Nanobody substitutions against muconolactone Delta-isomerase

A phenylalanine on a helix was the most distinctive residue of this site on muconolactone Delta-isomerase, with side chains from the nanobody's CDR1, CDR3 and framework gathered around its ring.

Target sequence: MLFHVKMIVKLPVDMDPGKAFKLKADEKELAQGLMREGKWRRLWRIAGQYANYSVFDVASVQELHDTLMQLPLFPYMEIEVNPLCRHPSSIREDDSWSNLKKAGVRRPINPRHHNYKTRPEP

Starting nanobody: EVQLVESGGGLVQPGGSLTLSCAASGFDFSDYDFAWYRQAPGKKRELVAGVNIYGLTGYMDSVKGRFTISRDNAKNSVYLQMNSLRAEDTAVYYCAAAAAYDFFDVYWGQGTLVTVSS

A model of the two together, with the target as the first chain:
Amino acid sequence: MLFHVKMIVKLPVDMDPGKAFKLKADEKELAQGLMREGKWRRLWRIAGQYANYSVFDVASVQELHDTLMQLPLFPYMEIEVNPLCRHPSSIREDDSWSNLKKAGVRRPINPRHHNYKTRPEP
Amino acid sequence: EVQLVESGGGLVQPGGSLTLSCAASGFDFSDYDFAWYRQAPGKKRELVAGVNIYGLTGYMDSVKGRFTISRDNAKNSVYLQMNSLRAEDTAVYYCAAAAAYDFFDVYWGQGTLVTVSS
């Protein structure tokens, strides 16, 4: 299942700098692990904010919740979640859910984009 | 290109002192928090000290009163003054930088070895 997630980070300005640094470093390690597993599929900086837009690919709402709660910065985040489905006008195969790829979902790519890659993105 | 280059490591006797330096480049130094970490053989990497963009400092309990972290924004450098060194302080020391407003923008130096031995 795909989820759009907005995360806004709100660290206290007077937090112990060692603790704040460790939370950030541990967050990076966990997040990169989730990206390598394909669970954290997309990450963008929201320009001008300590915040991101992300896309998660997980099995359920419960798995999404548990994954977000593992984040070291979770107690300091404001989080918005929107479940996603494939848009019928999409021409990219990597807009598919992981389960749709397993089910052999037909390619939406128009033939005039012949050089467009059909393999899933990592 | 981001670079963190540590220096000042070496062999020192118990009770001695060392100053570690970290020269930083490839980013706006004043927008970054800095920390020193260390890793002893067979142990996990641990935070030693941190300094934020406002100059607020914090230390692990075992080094409070012995170690001092500082930053010099004019020289793009971070320092760790280590006094009253003990055998347990033997480790590879790493400089680390994190953007004040980004949890993925974390960089690590290559490390400098500190050995405290008689």

The structures and all effects on binding came from a predictive model, and none was measured. Numbering runs sequentially along each chain, without an antibody scheme.

In the starting complex, that phenylalanine, the target's Phe21, lay against binder residues Ala35, Tyr37, Ala96 and Ala98. CDR2 covered the target's Pro17, while CDR3 reached past Lys24 and Lys28 to Leu43, Arg45 and Tyr50. Each candidate was made from, and compared with, the best design at that point, called the parent sequence.

1. With Ala35Met in CDR1, the candidate was predicted to come out behind the parent sequence. Alanine had rested against the target's Phe21, whereas the methionine version could not be placed reliably on the target. A likely reading is that the space beside the ring suited a methyl group better than a long side chain. Ala35 stayed.

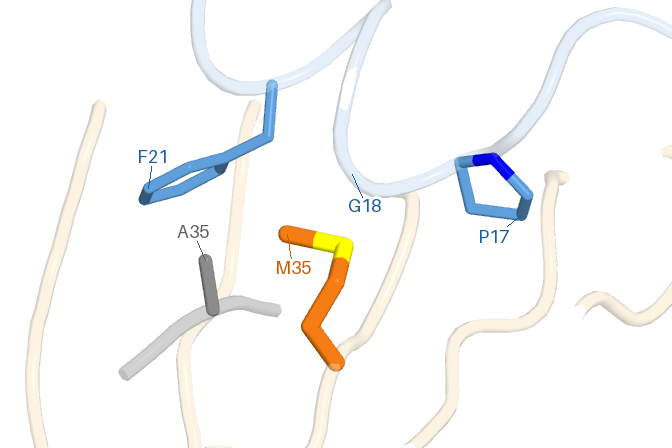
Ala35Met with target Pro17, Gly18 and Phe21, showing the old side chain in gray, the new one in orange and target residues in blue. Throughout, dashed lines are the polar contacts of just the one model drawn; a bond that most other predictions lack is treated as absent in the text.

2. For Ala97Asp in CDR3, the predicted binding outlook was negative. Ala97 had only grazed the target's Phe21, and no dependable complex emerged with aspartate. So faint a contact explained little, though a charge close to a hydrophobic cluster may have been costly. The substitution was dropped.

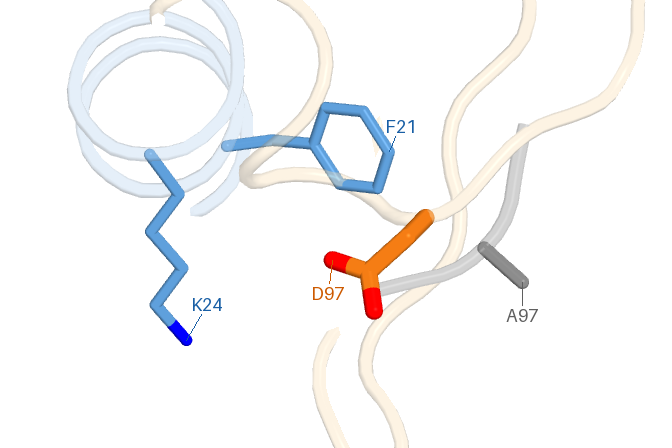
Ala97Asp overlaid on the parent's pose, with target Phe21 and Lys24.

3. For Phe104Leu in CDR3, the model expected binding to rise. Phenylalanine had lain against the target's Lys28, Ala31, Met35 and Leu43. Leucine gave up Met35, kept the others, and added contact with Glu27 and a backbone hydrogen bond to Lys28. The smaller hydrophobic side chain may have let the loop settle closer to the helix. This candidate became the parent sequence.

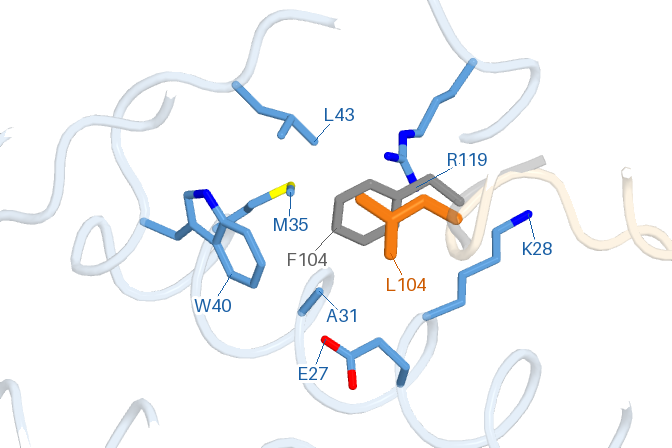
Phe104Leu with target Glu27, Lys28, Ala31, Met35 and Leu43.

4. Asp102Ser + Phe103Ile + Val106Leu, all in CDR3, was predicted to finish far behind the parent sequence. Asp102 had formed a salt bridge with the target's Arg45, Phe103 had contacted its Val9, Glu27, Trp40 and Leu73, and Val106 had sat on its Ala25 and Lys28. The candidate had no reliable placement. Losing a charge pair, losing a ring or crowding the helix could each have contributed, and none of the substitutions was kept.

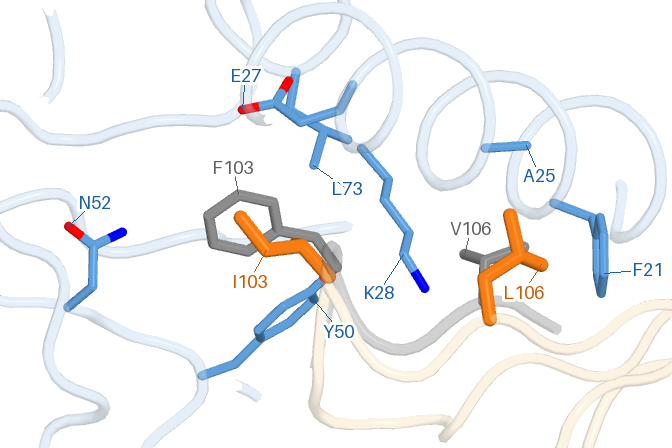
Phe103Ile and Val106Leu with target Ala25, Glu27, Lys28, Tyr50 and Leu73.

5. Asn52Asp in CDR2 had a strongly negative computed outlook. The binder's asparagine had leaned on the target's Pro17, and with aspartate the model found no convincing arrangement. Because the two side chains are nearly the same shape, the added negative charge was the probable difficulty in this sequence background. The parent sequence was unchanged.

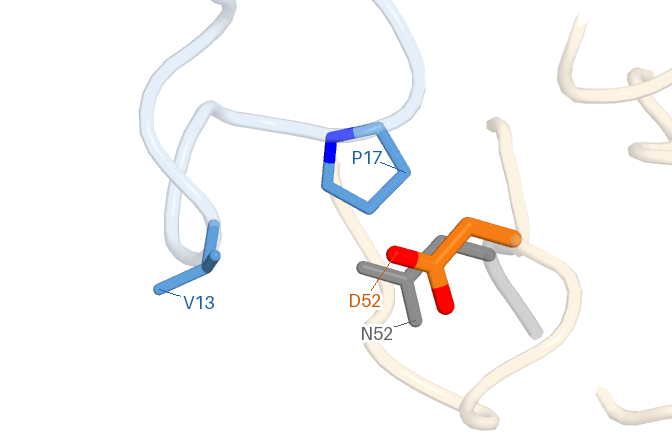
The binder's Asn52Asp with target Val13 and Pro17.

6. For Asp33Leu + Asn52Asp + Leu56Arg, spanning CDR1 and CDR2, the model expected binding to rise sharply. Position 33 traded a salt bridge with the target's Lys24 for nonpolar packing against that residue, while still touching Phe21. Asp52 rested on Pro17 as asparagine had. Position 56 left Pro17, and its arginine hydrogen bonded to the backbone of the target's Val13. Elsewhere, binder Phe103 lost contact with target Leu73. Since Asn52Asp alone had fared so poorly, its partners evidently changed the context, perhaps because removing Asp33 and adding Arg56 offset its charge. Their separate contributions were unknown, and all three substitutions entered the parent sequence.

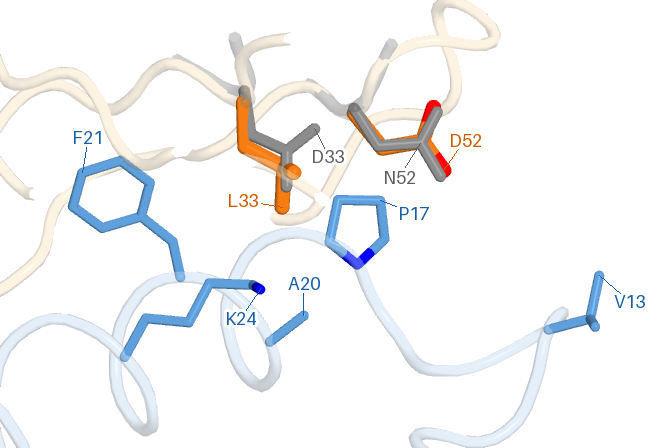
Asp33Leu and Asn52Asp with target Val13, Pro17, Ala20, Phe21 and Lys24.

7. Val106Gln in CDR3 came out far behind the parent sequence in the prediction. Valine had nestled against the target's Lys24, Ala25 and Lys28, with a backbone hydrogen bond to Lys28. Glutamine yielded no trustworthy complex. Alanine and the carbon stems of lysines offer a nonpolar surface, which probably suited compact valine better than a long polar amide. Val106 stayed.

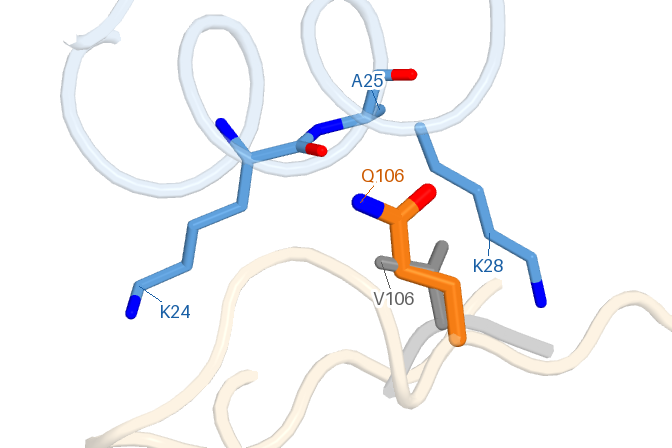
Val106Gln overlaid on the parent's pose, with target Lys24, Ala25 and Lys28.

8. The modelled outlook for Val51Leu in CDR2 was negative. Both side chains merely brushed the target's Pro17, and binder Arg56 even gained a contact with target Asp14. The contacts did not explain the decline, and valine was retained.

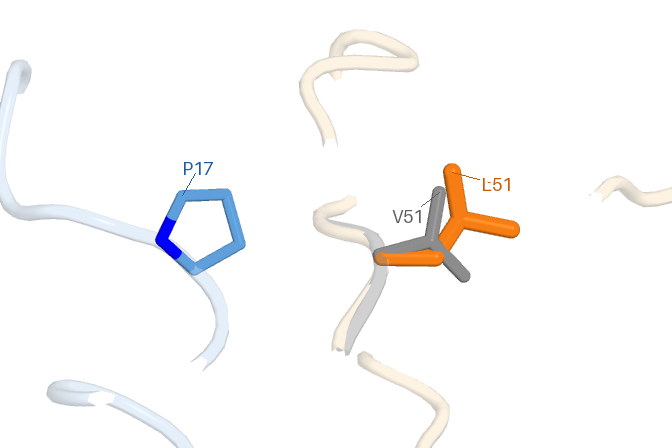
Val51Leu with target Pro17.

9. For Thr57Tyr + Ala98Glu + Leu104Arg, the model expected binding to fall steeply. Thr57 in CDR2 had hardly reached the target's Asp16 and Pro17. In CDR3, Ala98 had fitted against its Phe21 and Lys24, and Leu104 against its Glu27, Lys28 and Ala31. The candidate could not be positioned with confidence and was set aside. Long charged side chains at two packing positions were a plausible cause, although neither was tested alone.

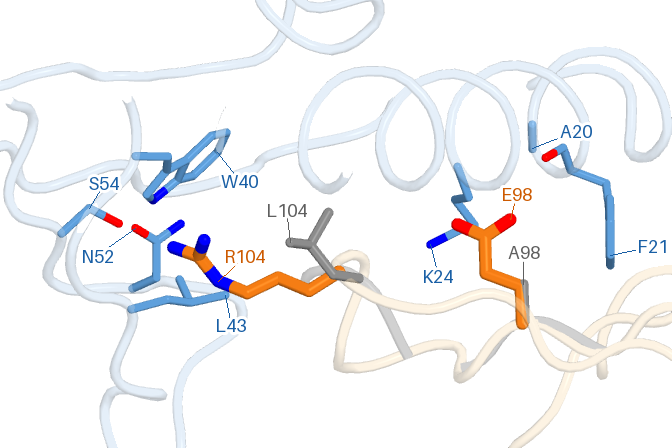
Leu104Arg and Ala98Glu overlaid on the parent's pose, with target Phe21, Lys24, Trp40 and Leu43.

10. With Phe34Trp in CDR1, the candidate was predicted to trail the parent sequence by a wide margin. Phe34 had made only glancing contact with the target's Phe21, and tryptophan left the binding mode uncertain. This position usually faces a nanobody's core, so the larger ring may have displaced its neighbors Leu33 and Ala35. Phe34 was kept.

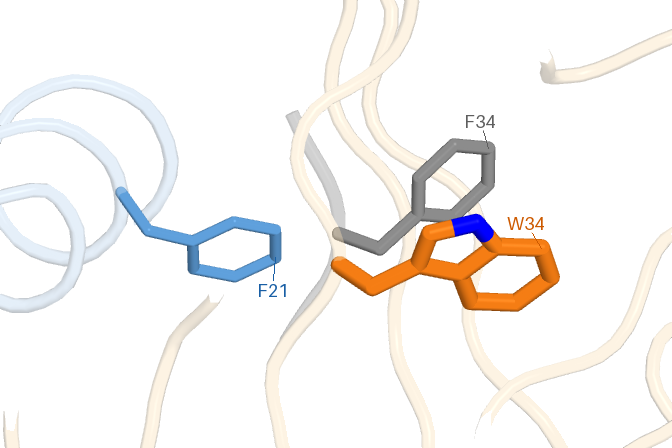
Phe34Trp with target Phe21.

11. Arg56His + Thr57Tyr + Phe103Asn, across CDR2 and CDR3, had a negative predicted outlook. His56 lay on the target's Pro17 in place of arginine's hydrogen bond to Val13, and position 57 remained peripheral. Phe103 had occupied a pocket made of the target's Val9, Glu27, Trp40, Leu43, Tyr50, Asn52 and Met77. Asn103 instead hydrogen bonded to Glu27 and Tyr50 and touched Leu73. Binder Tyr54 also gained contact with Val13, and binder Asp102 gained a backbone hydrogen bond to Lys24. The new polar bonds may not have repaid the lost burial of the ring, but the substitutions were not separated. None was carried forward.

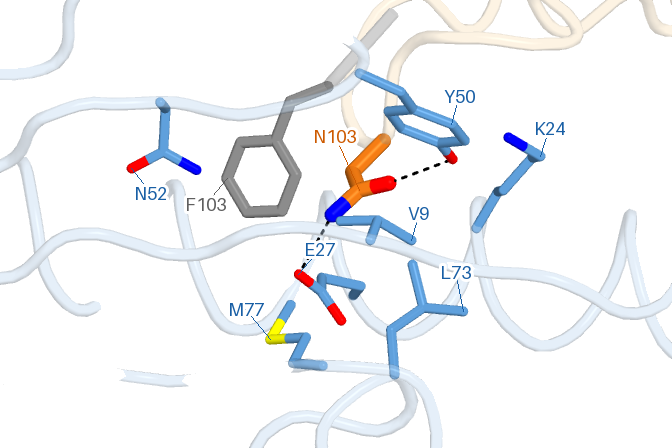
Phe103Asn with target Val9, Glu27, Tyr50, Leu73 and Met77.

12. For Leu104Pro in CDR3, the model expected a large drop in binding. Leucine had lain along the target's Glu27, Lys28 and Ala31, while proline gave no credible complex. Proline restricts the backbone, lacks an amide hydrogen and has less reach, so it may have disturbed both loop shape and packing. Leu104 stayed.

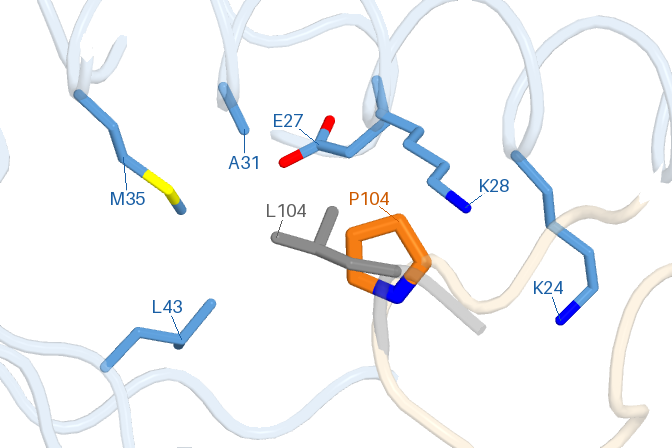
Leu104Pro with target Glu27, Lys28, Ala31 and Leu43.

13. Asp102Glu in CDR3 was predicted to come out ahead of the parent sequence. Both acids lay against the target's Arg45 and formed a salt bridge with it, and the only contact change was binder Phe103 losing target Tyr50. That did not account for the gain, although the extra methylene may have let the charges pair with less strain. Glu102 joined the parent sequence.

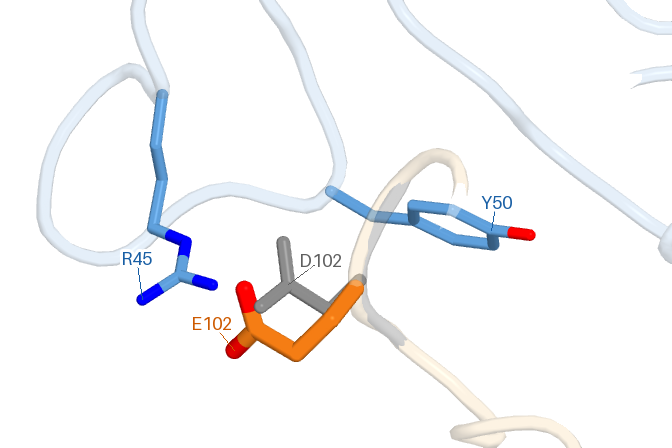
Asp102Glu with target Arg45 and Tyr50.

14. The computed outlook for Val106Ser in CDR3 was strongly negative. Valine had covered the target's Ala25 and Lys28, with a backbone hydrogen bond to the latter, and the serine version had no dependable placement. Serine could in principle make the same backbone bond, which pointed to lost nonpolar packing, as with glutamine. Valine was again retained.

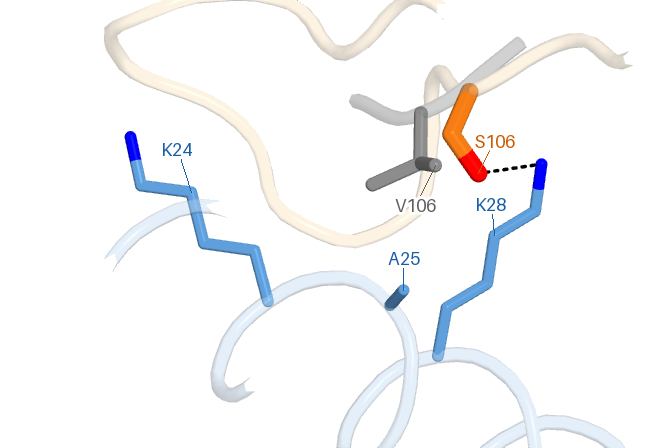
Val106Ser with target Lys24, Ala25 and Lys28.

15. For Val51Ile + Asp52Tyr + Phe103Pro, the model expected binding to fall a long way. In CDR2, Val51 had skimmed the target's Pro17 and Asp52 had rested on it. In CDR3, Phe103 had sat among the target's Val9, Glu27, Trp40, Leu43, Asn52 and Met77. No reliable complex remained. Proline could have emptied that pocket and tyrosine could have crowded Pro17, but the blame could not be assigned. The candidate was discarded.

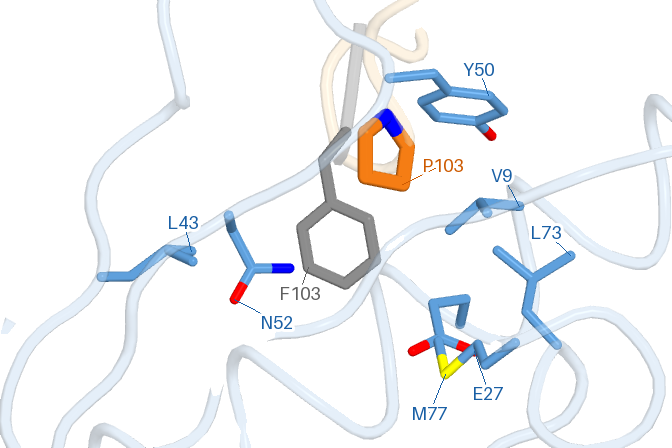
Phe103Pro with target Val9, Glu27, Leu43, Asn52 and Met77.

16. With Ala96Leu at the base of CDR3, the candidate was predicted to land far behind the parent sequence. Alanine had sat directly against the target's Phe21, and the model could not settle on a complex with leucine. As at position 35, there was probably little room for extra bulk, however hydrophobic. Ala96 stayed.

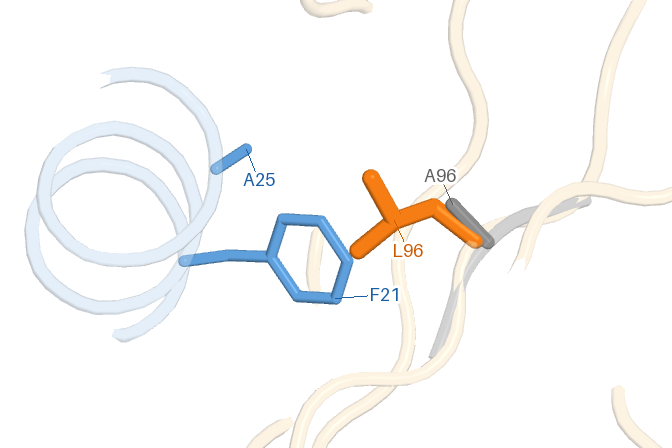
Ala96Leu overlaid on the parent's pose, with target Phe21 and Ala25.

The best design overall was candidate 13, carrying Asp33Leu + Asn52Asp + Leu56Arg + Asp102Glu + Phe104Leu. Its predicted binding ranked far above that of the start, and its interface was modelled with confidence.

Final sequence: EVQLVESGGGLVQPGGSLTLSCAASGFDFSDYLFAWYRQAPGKKRELVAGVDIYGRTGYMDSVKGRFTISRDNAKNSVYLQMNSLRAEDTAVYYCAAAAAYEFLDVYWGQGTLVTVSS

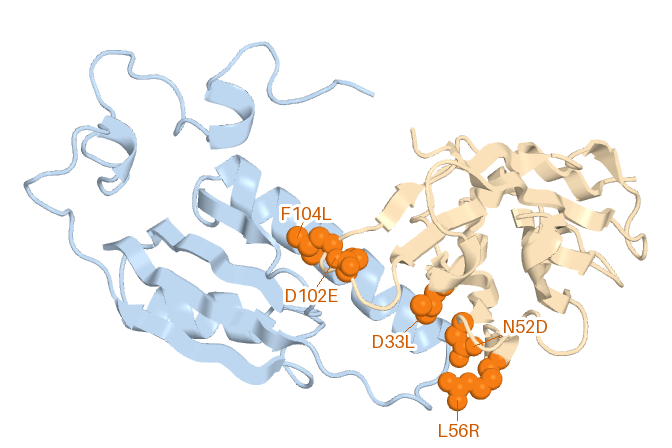
The final complex, with the target in pale blue, the binder in pale orange and side chains that differ from the start as orange spheres.

Around the target's Phe21, the predictions favored a close nonpolar fit, supplied by binder Leu33, Tyr37 and small alanines at 35, 96 and 98. Along CDR3, they favored glutamate over aspartate at 102 opposite the target's Arg45, leucine at 104 against the helix, and valine at 106 on the target's Ala25 and Lys28. Phenylalanine at 103 appeared to suit the largely hydrophobic pocket by the target's Val9 and Trp40, though it was only ever replaced alongside other residues. Near the target's Pro17 and Val13, binder Asp52 and Arg56 were favored as a package with Leu33.

The predictions argued against extra bulk at binder positions 34, 35, 51 and 96, aspartate at 97, proline at 104, polar side chains at 106, and Asp52 without its partners. Less certainly, they also disfavored charges at 98 and 104. Overall, they favored hydrophobic side chains sized to the available space, with charged groups placed where the target offered a partner.